# Reshaping a minibinder against bacterial 6-carboxy-5,6,7,8-tetrahydropterin synthase

A glycine flanked by two histidines marked this site on bacterial 6-carboxy-5,6,7,8-tetrahydropterin synthase. Having no side chain, it left the backbone of its strand open to both close packing and hydrogen bonding.

Target sequence: MFKITVQKNFSASHIIRGYPGECGRLHGHNWKVKVVVKTEKLDRYGMAIDFKEISEILNDIIEKVDHYHLNDIPPFDKEQPTAENIAKFFYDEVKQRLSGREGVEIDFVEIWETEKYSAIYQEL

Starting minibinder, 64 residues: RPRRVSRRLRERAARVFHERVGVPPEVFLGVEDEEELEVLAGVALRQKYGPKAPKRDWRRLLAQ

A model of the two together, with the target as the first chain:
């Protein structure tokens, strides 16, 4: 089993609707997203996936959220934009973009809301 | 470590972004540090001027 990791940052605001604590106030964060993809086999060049390819996939997803208010962006117009749900959002978006790649699949996404707090989404 | 935002800077940002962009004043009055200020300012500028808005123009806007 081989794994490839790509990390990128984006900036966005969010609010956890109806929460009585501090998270119920509008906050802005510099988020970090870590994407891990996995494969059992390498291609004829010895690669799981070209780093440039996975980086471009992640850039395209980030363009949807970078410097936006997350609550305005589906699915967060209906779901709470928690780190957990943001991790699932990136997971689903990467999985969809990898669906045409044979033998390469997403392993997990980790979202850092701050340098001390993260959430992971993974499917078994 | 992000630098804390002074009360004076929070109040100025709240006023300027309300007057120039239409942001509710409470958004910037709640800001704790410069990283958050920069994020919220960038979001506001992008909302007002679209995806090509300079993300760091907020300092120029506050300096007038």
């Amino acid at each position: 089993m081989f794994k490839i990791t790509v990390q990128k940052n984006f900036s966005a605001s969010h609010i956890i609707r109806g929460y009585p604590g501090e998270c119920g106030r509008l906050h802005g964060h510099n988020w970090k997203v870590k994407v891990v993809v996995k494969t059992e086999k390498l291609d004829r060049y010895g690669m799981a996936i070209d780093f440039k390819e996975i980086s471009e996939i992640l850039n395209d997803i980030i363009e949807k959220v970078d410097h936006y208010h997350l609550n305005d962006i589906p699915p967060f117009d209906k779901e709470q934009p928690t780190a957990e749900n943001i991790a699932k959002f990136f997971y689903d978006e990467v999985k969809q973009r990898l669906s045409g790649r044979e033998g390469v699949e997403i392993d997990f996404v980790e979202i850092w809301e701050t340098e001390k707090y993260s959430a992971i989404y993974q499917e078994l | 470590r992000p630098r804390r935002v002074s009360r004076r800077l929070r109040e100025r940002a709240a006023r300027v972004f309300h007057e120039r962009v239409g942001v509710p004043p409470e958004v910037f009055l709640g800001v704790e540090d410069e990283e958050e200020l920069e994020v919220l300012a960038g979001v506001a500028l992008r909302q007002k001027y679209g995806p090509k808005a300079p993300k760091r123009d907020w300092r120029r806007l506050l300096a007038q």

All complexes of target and binder were modelled, so the binding outcomes drawn from them were predictions, not measurements.

The binder's third helix lay across that glycine, G28, touching it with E36, V39 and L40. Further along the helix, V43 and R46 met the target loop running from D66 to H69. Each variant was made from the best design so far, the incumbent, and compared with it.

## G30F/W58P

Binder G30, in a loop, made a backbone hydrogen bond to target R25, while W58 in helix 4 had no steady target contact. The variant scored about level with the starting design, which remained the incumbent. F30 packed against R25 in place of the hydrogen bond, possibly an even trade.

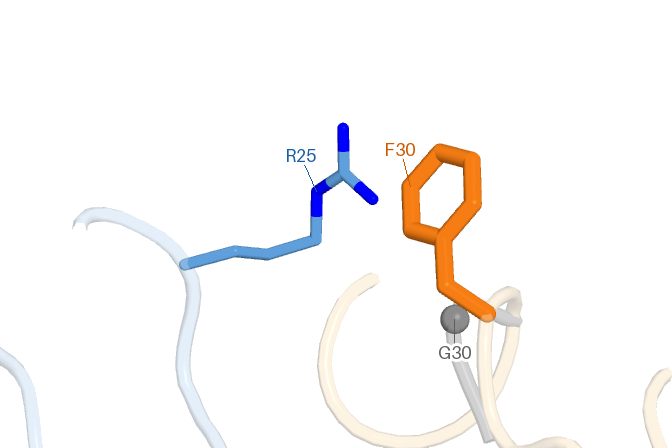
G30F beside target R25, with the old side chain in gray, the new one in orange and the target in blue. These views use one predicted model apiece and draw its polar contacts as dashes; the text follows the consensus of the predictions, so the two can differ.

## E35D/E36L/L40A/R46L

All four substitutions fell in helix 3. E35 grazed target N30, E36 hydrogen-bonded to target H27 and the G28 backbone, and L40 covered target L26 and G28. R46 lay against target H67 and Y68, hydrogen-bonding to Y68 and the D66 backbone.

The predicted loss was large, and the binder could no longer be placed with confidence. Leucine side chains cannot supply those hydrogen bonds, and alanine covers little surface, so several anchors probably failed together.

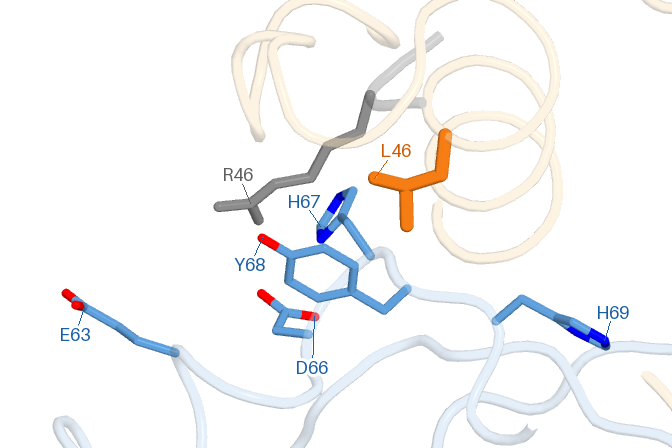
R46L with target E63, D66, H67, Y68 and H69.

## E32D/V39N

Binder E32 sat in a loop near the like charge of target E22, and V39 nestled against target S11, A12, G28 and H29. The calculation strongly disfavored this pair and found no reliable binding arrangement. Aspartate preserved the charge, so I suspected the cost of burying a polar amide at 39, though neither substitution was tested alone.

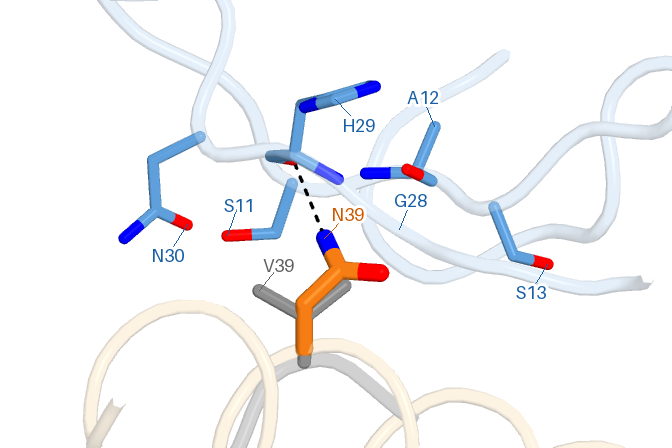
V39N among target S11, A12, S13, G28, H29 and N30.

## V43L/K55T

V43 in helix 3 touched target H67, Y68 and H69, and the binder's loop residue K55 also leaned on H67. Here the modelled interaction got weaker.

L43 reached target S13 but gave up H69, while T55 stayed on H67. Binder R46 exchanged its hydrogen bond to the D66 backbone for a salt bridge, and binder V27 and V39 lost target L26 and A12, respectively. Such scattered changes suggested that the binder had shifted, perhaps to accommodate the longer leucine.

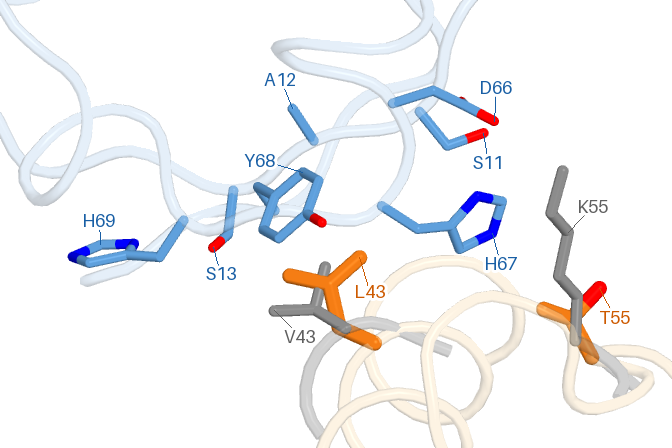
V43L/K55T with target S11 to S13 and D66 to H69.

## E34L/K55Y

E34 in helix 3 had no lasting contact with the target, whereas K55 rested on target H67. Predicted affinity was essentially unchanged, and neither substitution was kept. L34 remained clear of the target and Y55 packed against H67, where a ring apparently served about as well as the lysine's aliphatic stem.

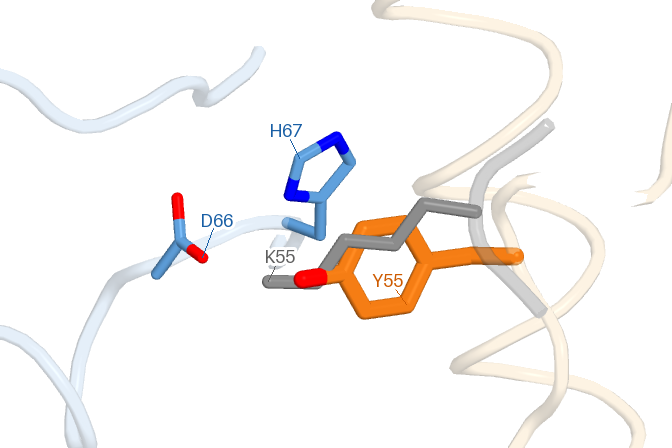
K55Y next to target D66 and H67.

## R3E/G30E

Of these two binder loop residues, R3 had no steady partner and G30 made the backbone hydrogen bond to target R25. The calculation showed no real preference, so the starting design stayed. E30 packed against R25 without forming a salt bridge, a reminder that neighbouring opposite charges need not pair.

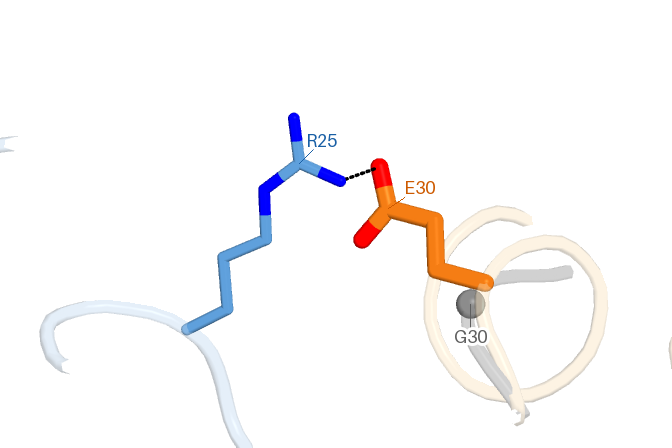
G30E beside target R25.

## R46K/K55Y

Binder R46 hydrogen-bonded to target Y68 and the D66 backbone while lying across H67 and Y68, and K55 touched H67. This variant scored above the starting design and became the incumbent.

K46 kept the backbone hydrogen bond and the packing but dropped the bond to Y68, and Y55 stayed against H67. Since K55Y had been neutral alongside E34L, lysine was the likelier contributor, alone or with the tyrosine. Its smaller head may have suited the backbone carbonyl better, but no added contact explained the gain.

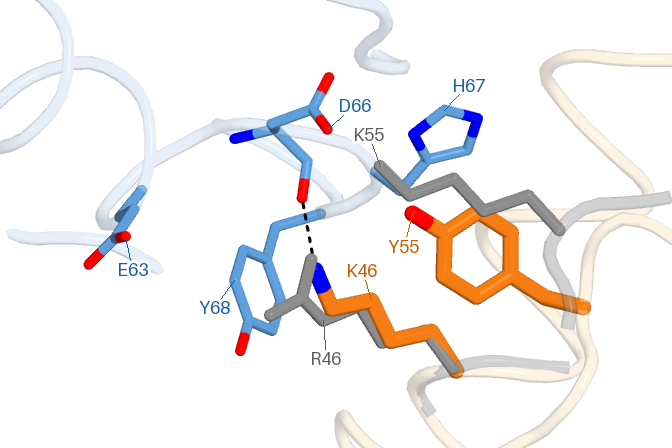
R46K/K55Y with target E63, D66, H67 and Y68.

## L40Q/K46H

In the new incumbent, L40 covered target L26 and G28, and K46 held the target's D66 backbone, H67 and Y68. Replacing both was expected to reduce affinity sharply, and no convincing complex emerged. Glutamine put a polar group at a hydrophobic contact, and histidine may have been too short to reach the backbone. Either could have been responsible.

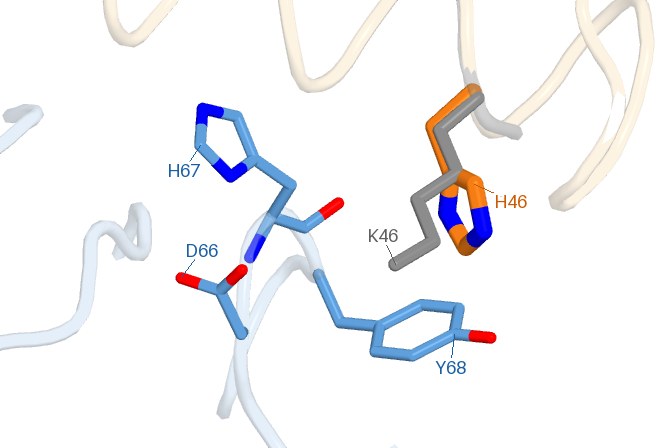
K46H, with the variant laid onto the earlier design's pose, near target D66, H67 and Y68.

## E35D/E36D/V39R/V43E

Along helix 3, E35 brushed target N30 and E36 bonded to target H27 and G28. V39 sat on the target's strands and V43 on its H67 to H69 loop. The variant scored far below the incumbent, with no dependable placement. Burying charges where two valines had fitted was probably costly, and shortening the acid at 36 may have strained its hydrogen bonds.

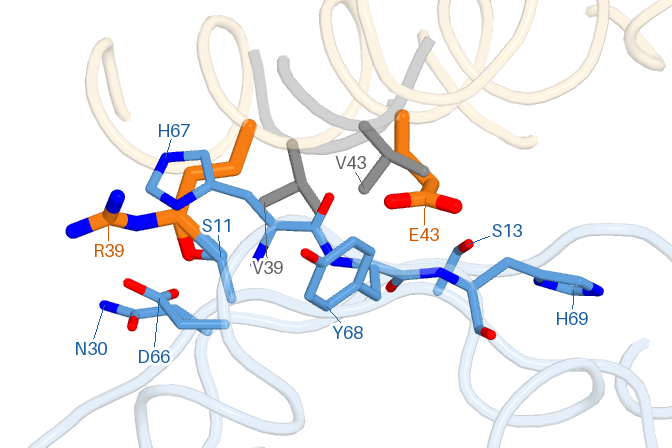
V39R/V43E with target S11, S13, N30 and D66 to H69.

## V27I/E35N/V39M/V43N

V27 in helix 2 touched target L26, and E35 skimmed target N30. The central valines, V39 and V43, packed around target G28 and Y68, respectively. A large predicted loss followed, leaving the binding geometry uncertain. A long methionine and a polar asparagine plausibly fitted the valine sites poorly, although four simultaneous substitutions prevented assigning blame.

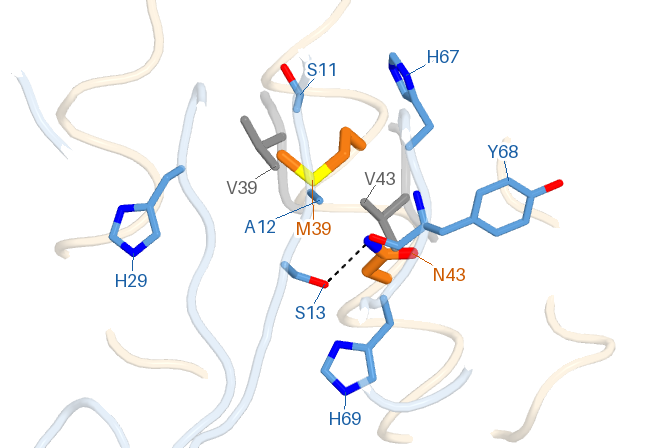
V39M/V43N with target S11 to S13, H29 and H67 to H69.

## E11D/Y49K

Neither binder E11 in helix 1 nor Y49 in helix 3 consistently touched the target. The modelled interaction held steady, and the incumbent stayed. The new side chains made no steady contacts either. Elsewhere, binder R56 formed a salt bridge with target D66, to no evident benefit.

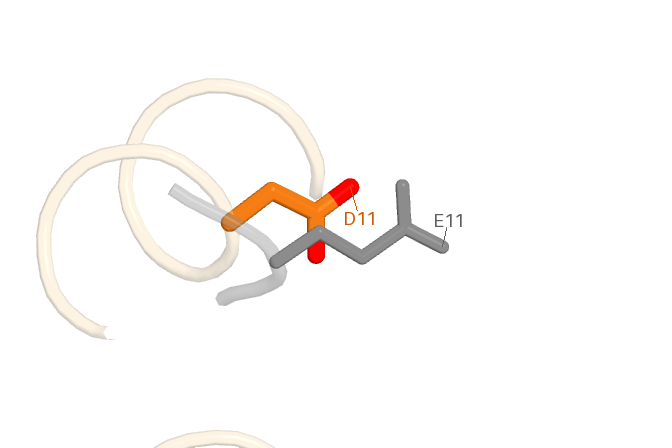
E11D, with no target residue close enough to be drawn.

## G30W/V43S

By now binder G30 only grazed target R25, while V43 still packed against target H67, Y68 and H69. The pair was disfavored by the calculation.

W30 lay against R25, and S43 kept H67 and Y68 but lost H69. Binder Q47 gained a hydrogen bond to target D72, and R56 bridged to target D66, yet these did not compensate. Given the earlier tolerance at 30, the small, polar serine seemed the likelier liability.

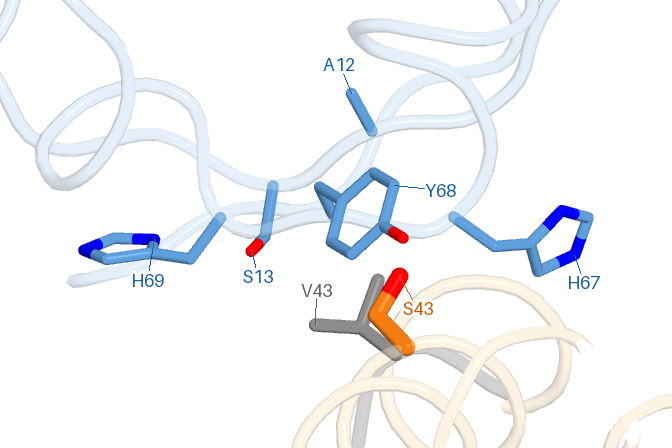
V43S with target A12, S13, H67, Y68 and H69.

## E34L/A53G

Binder E34 in helix 3 and A53 in the following loop both lacked steady target contacts. The result was a predicted gain, and both substitutions were carried forward.

Neither new residue engaged the target. The bridge from binder R56 to target D66 reappeared, but it had also accompanied a neutral variant and a losing one, so the contacts did not explain the outcome. E34L had been neutral in another pairing, leaving open the possibility that glycine let the loop settle differently.

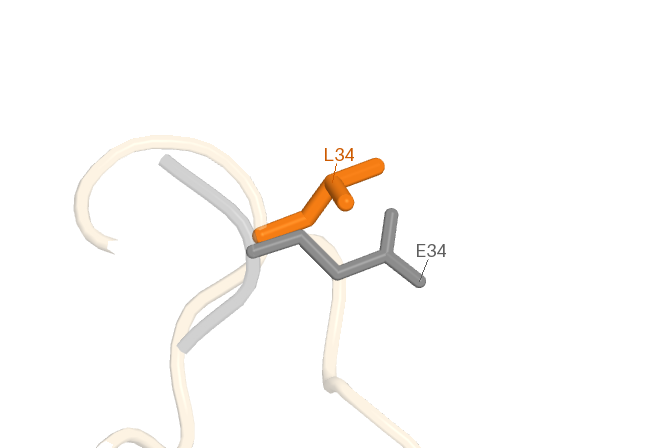
E34L, with no target residue near enough to show.

## V21L/G30P/W58P/L61F

None of these binder residues had a persistent target contact in the incumbent: V21 in helix 1, G30 in its loop, or W58 and L61 in helix 4. Together the substitutions were expected to enhance affinity, and the variant became the incumbent.

Of the four, only P30 touched the target, at R25. Binder E36 gained a salt bridge to R25 and V43 added target A12, while the R56 bridge disappeared. Proline restricts the backbone and may have steadied the loop near R25, but the other substitutions could also have adjusted the fold.

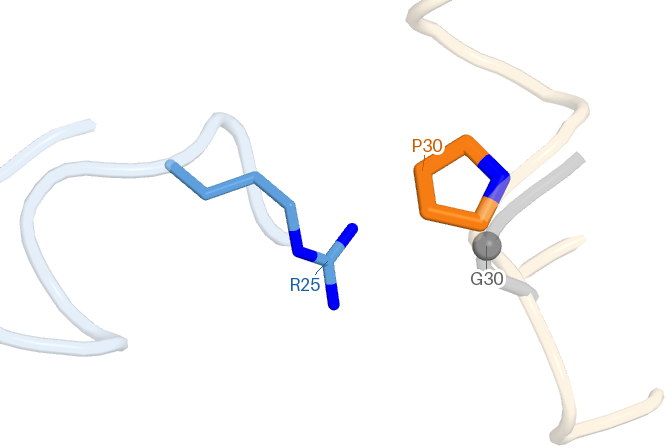
G30P beside target R25.

## K46A/Y55M

Binder K46 supplied the hydrogen bond to the target's D66 backbone and packed against H67 and Y68, with Y55 also on H67. The modelled interaction became much weaker. A46 retained only H67, and M55 had no steady contact. The loss probably reflected a loosened grip on this loop, with both substitutions potentially contributing.

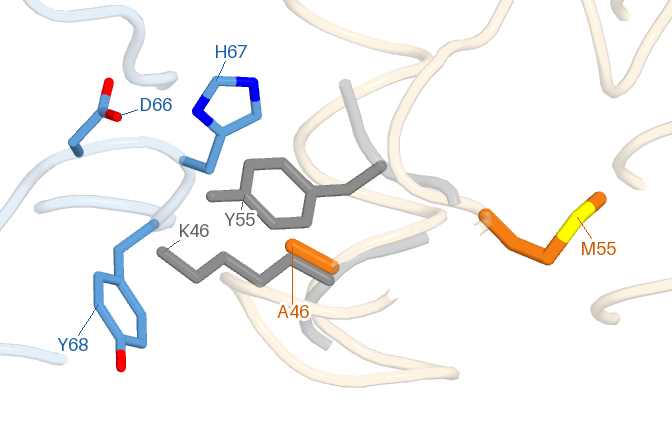
K46A/Y55M with target D66, H67 and Y68.

## V39L/R56H

Binder V39 fitted against target S11, A12, G28 and H29, whereas loop residue R56 no longer had a steady partner. This variant fell far below the incumbent in the calculation.

L39 lost target A12 and reached N30, and H56 made no lasting contact. Binder E36 lost its salt bridge to R25, L40 left G28, and V43 left A12. I inferred that one extra carbon at 39 could lever the helix out of place, though an effect of R56H was not excluded.

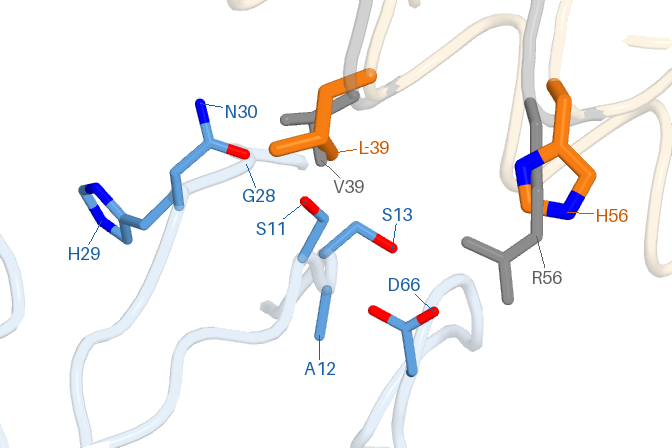
V39L/R56H with target S11 to S13, G28 to N30 and D66.

## The final design: V21L/G30P/E34L/R46K/A53G/K55Y/W58P/L61F

The best design overall was: RPRRVSRRLRERAARVFHERLGVPPEVFLPVEDLEELEVLAGVALKQKYGPKGPYRDPRRFLAQ

It scored far above the start, with a confidently predicted interface. Binder V27, E36, V39, L40 and V43 were unchanged, and in the final model R1 also packed against target E115 and formed a salt bridge with it.

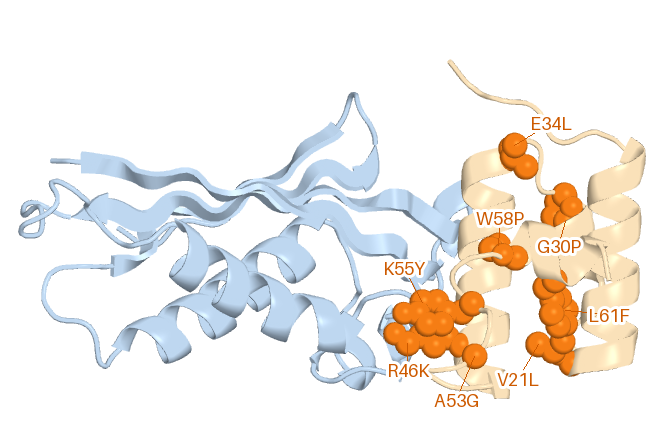
The final complex, with the target in pale blue, the binder in pale orange and side chains that differ from the start as orange spheres.

## What this target wanted from a binder

The predictions favored a helix seated closely over target G28. At binder position 36 they favored glutamate, which reached target H27, the G28 backbone and R25. Compact valines suited 39 and 43, and leucine at 40 joined V27 in covering target L26. Every variant with a larger, polar or charged residue at 39 or 43 lost ground, though always alongside other substitutions.

Against the target's D66 to H69 loop, the preferred combination was lysine at 46, long enough to pack and donate a backbone hydrogen bond, with tyrosine at 55 on H67. Variants carrying leucine, histidine or alanine at 46 were strongly disfavored.

Binder position 30 was more permissive, with proline in the best design, and some predicted gains involved residues outside the interface. Overall, the calculation favored varying the surroundings while preserving the close fit of helix 3, and extra peripheral salt bridges did not make up for disturbing it.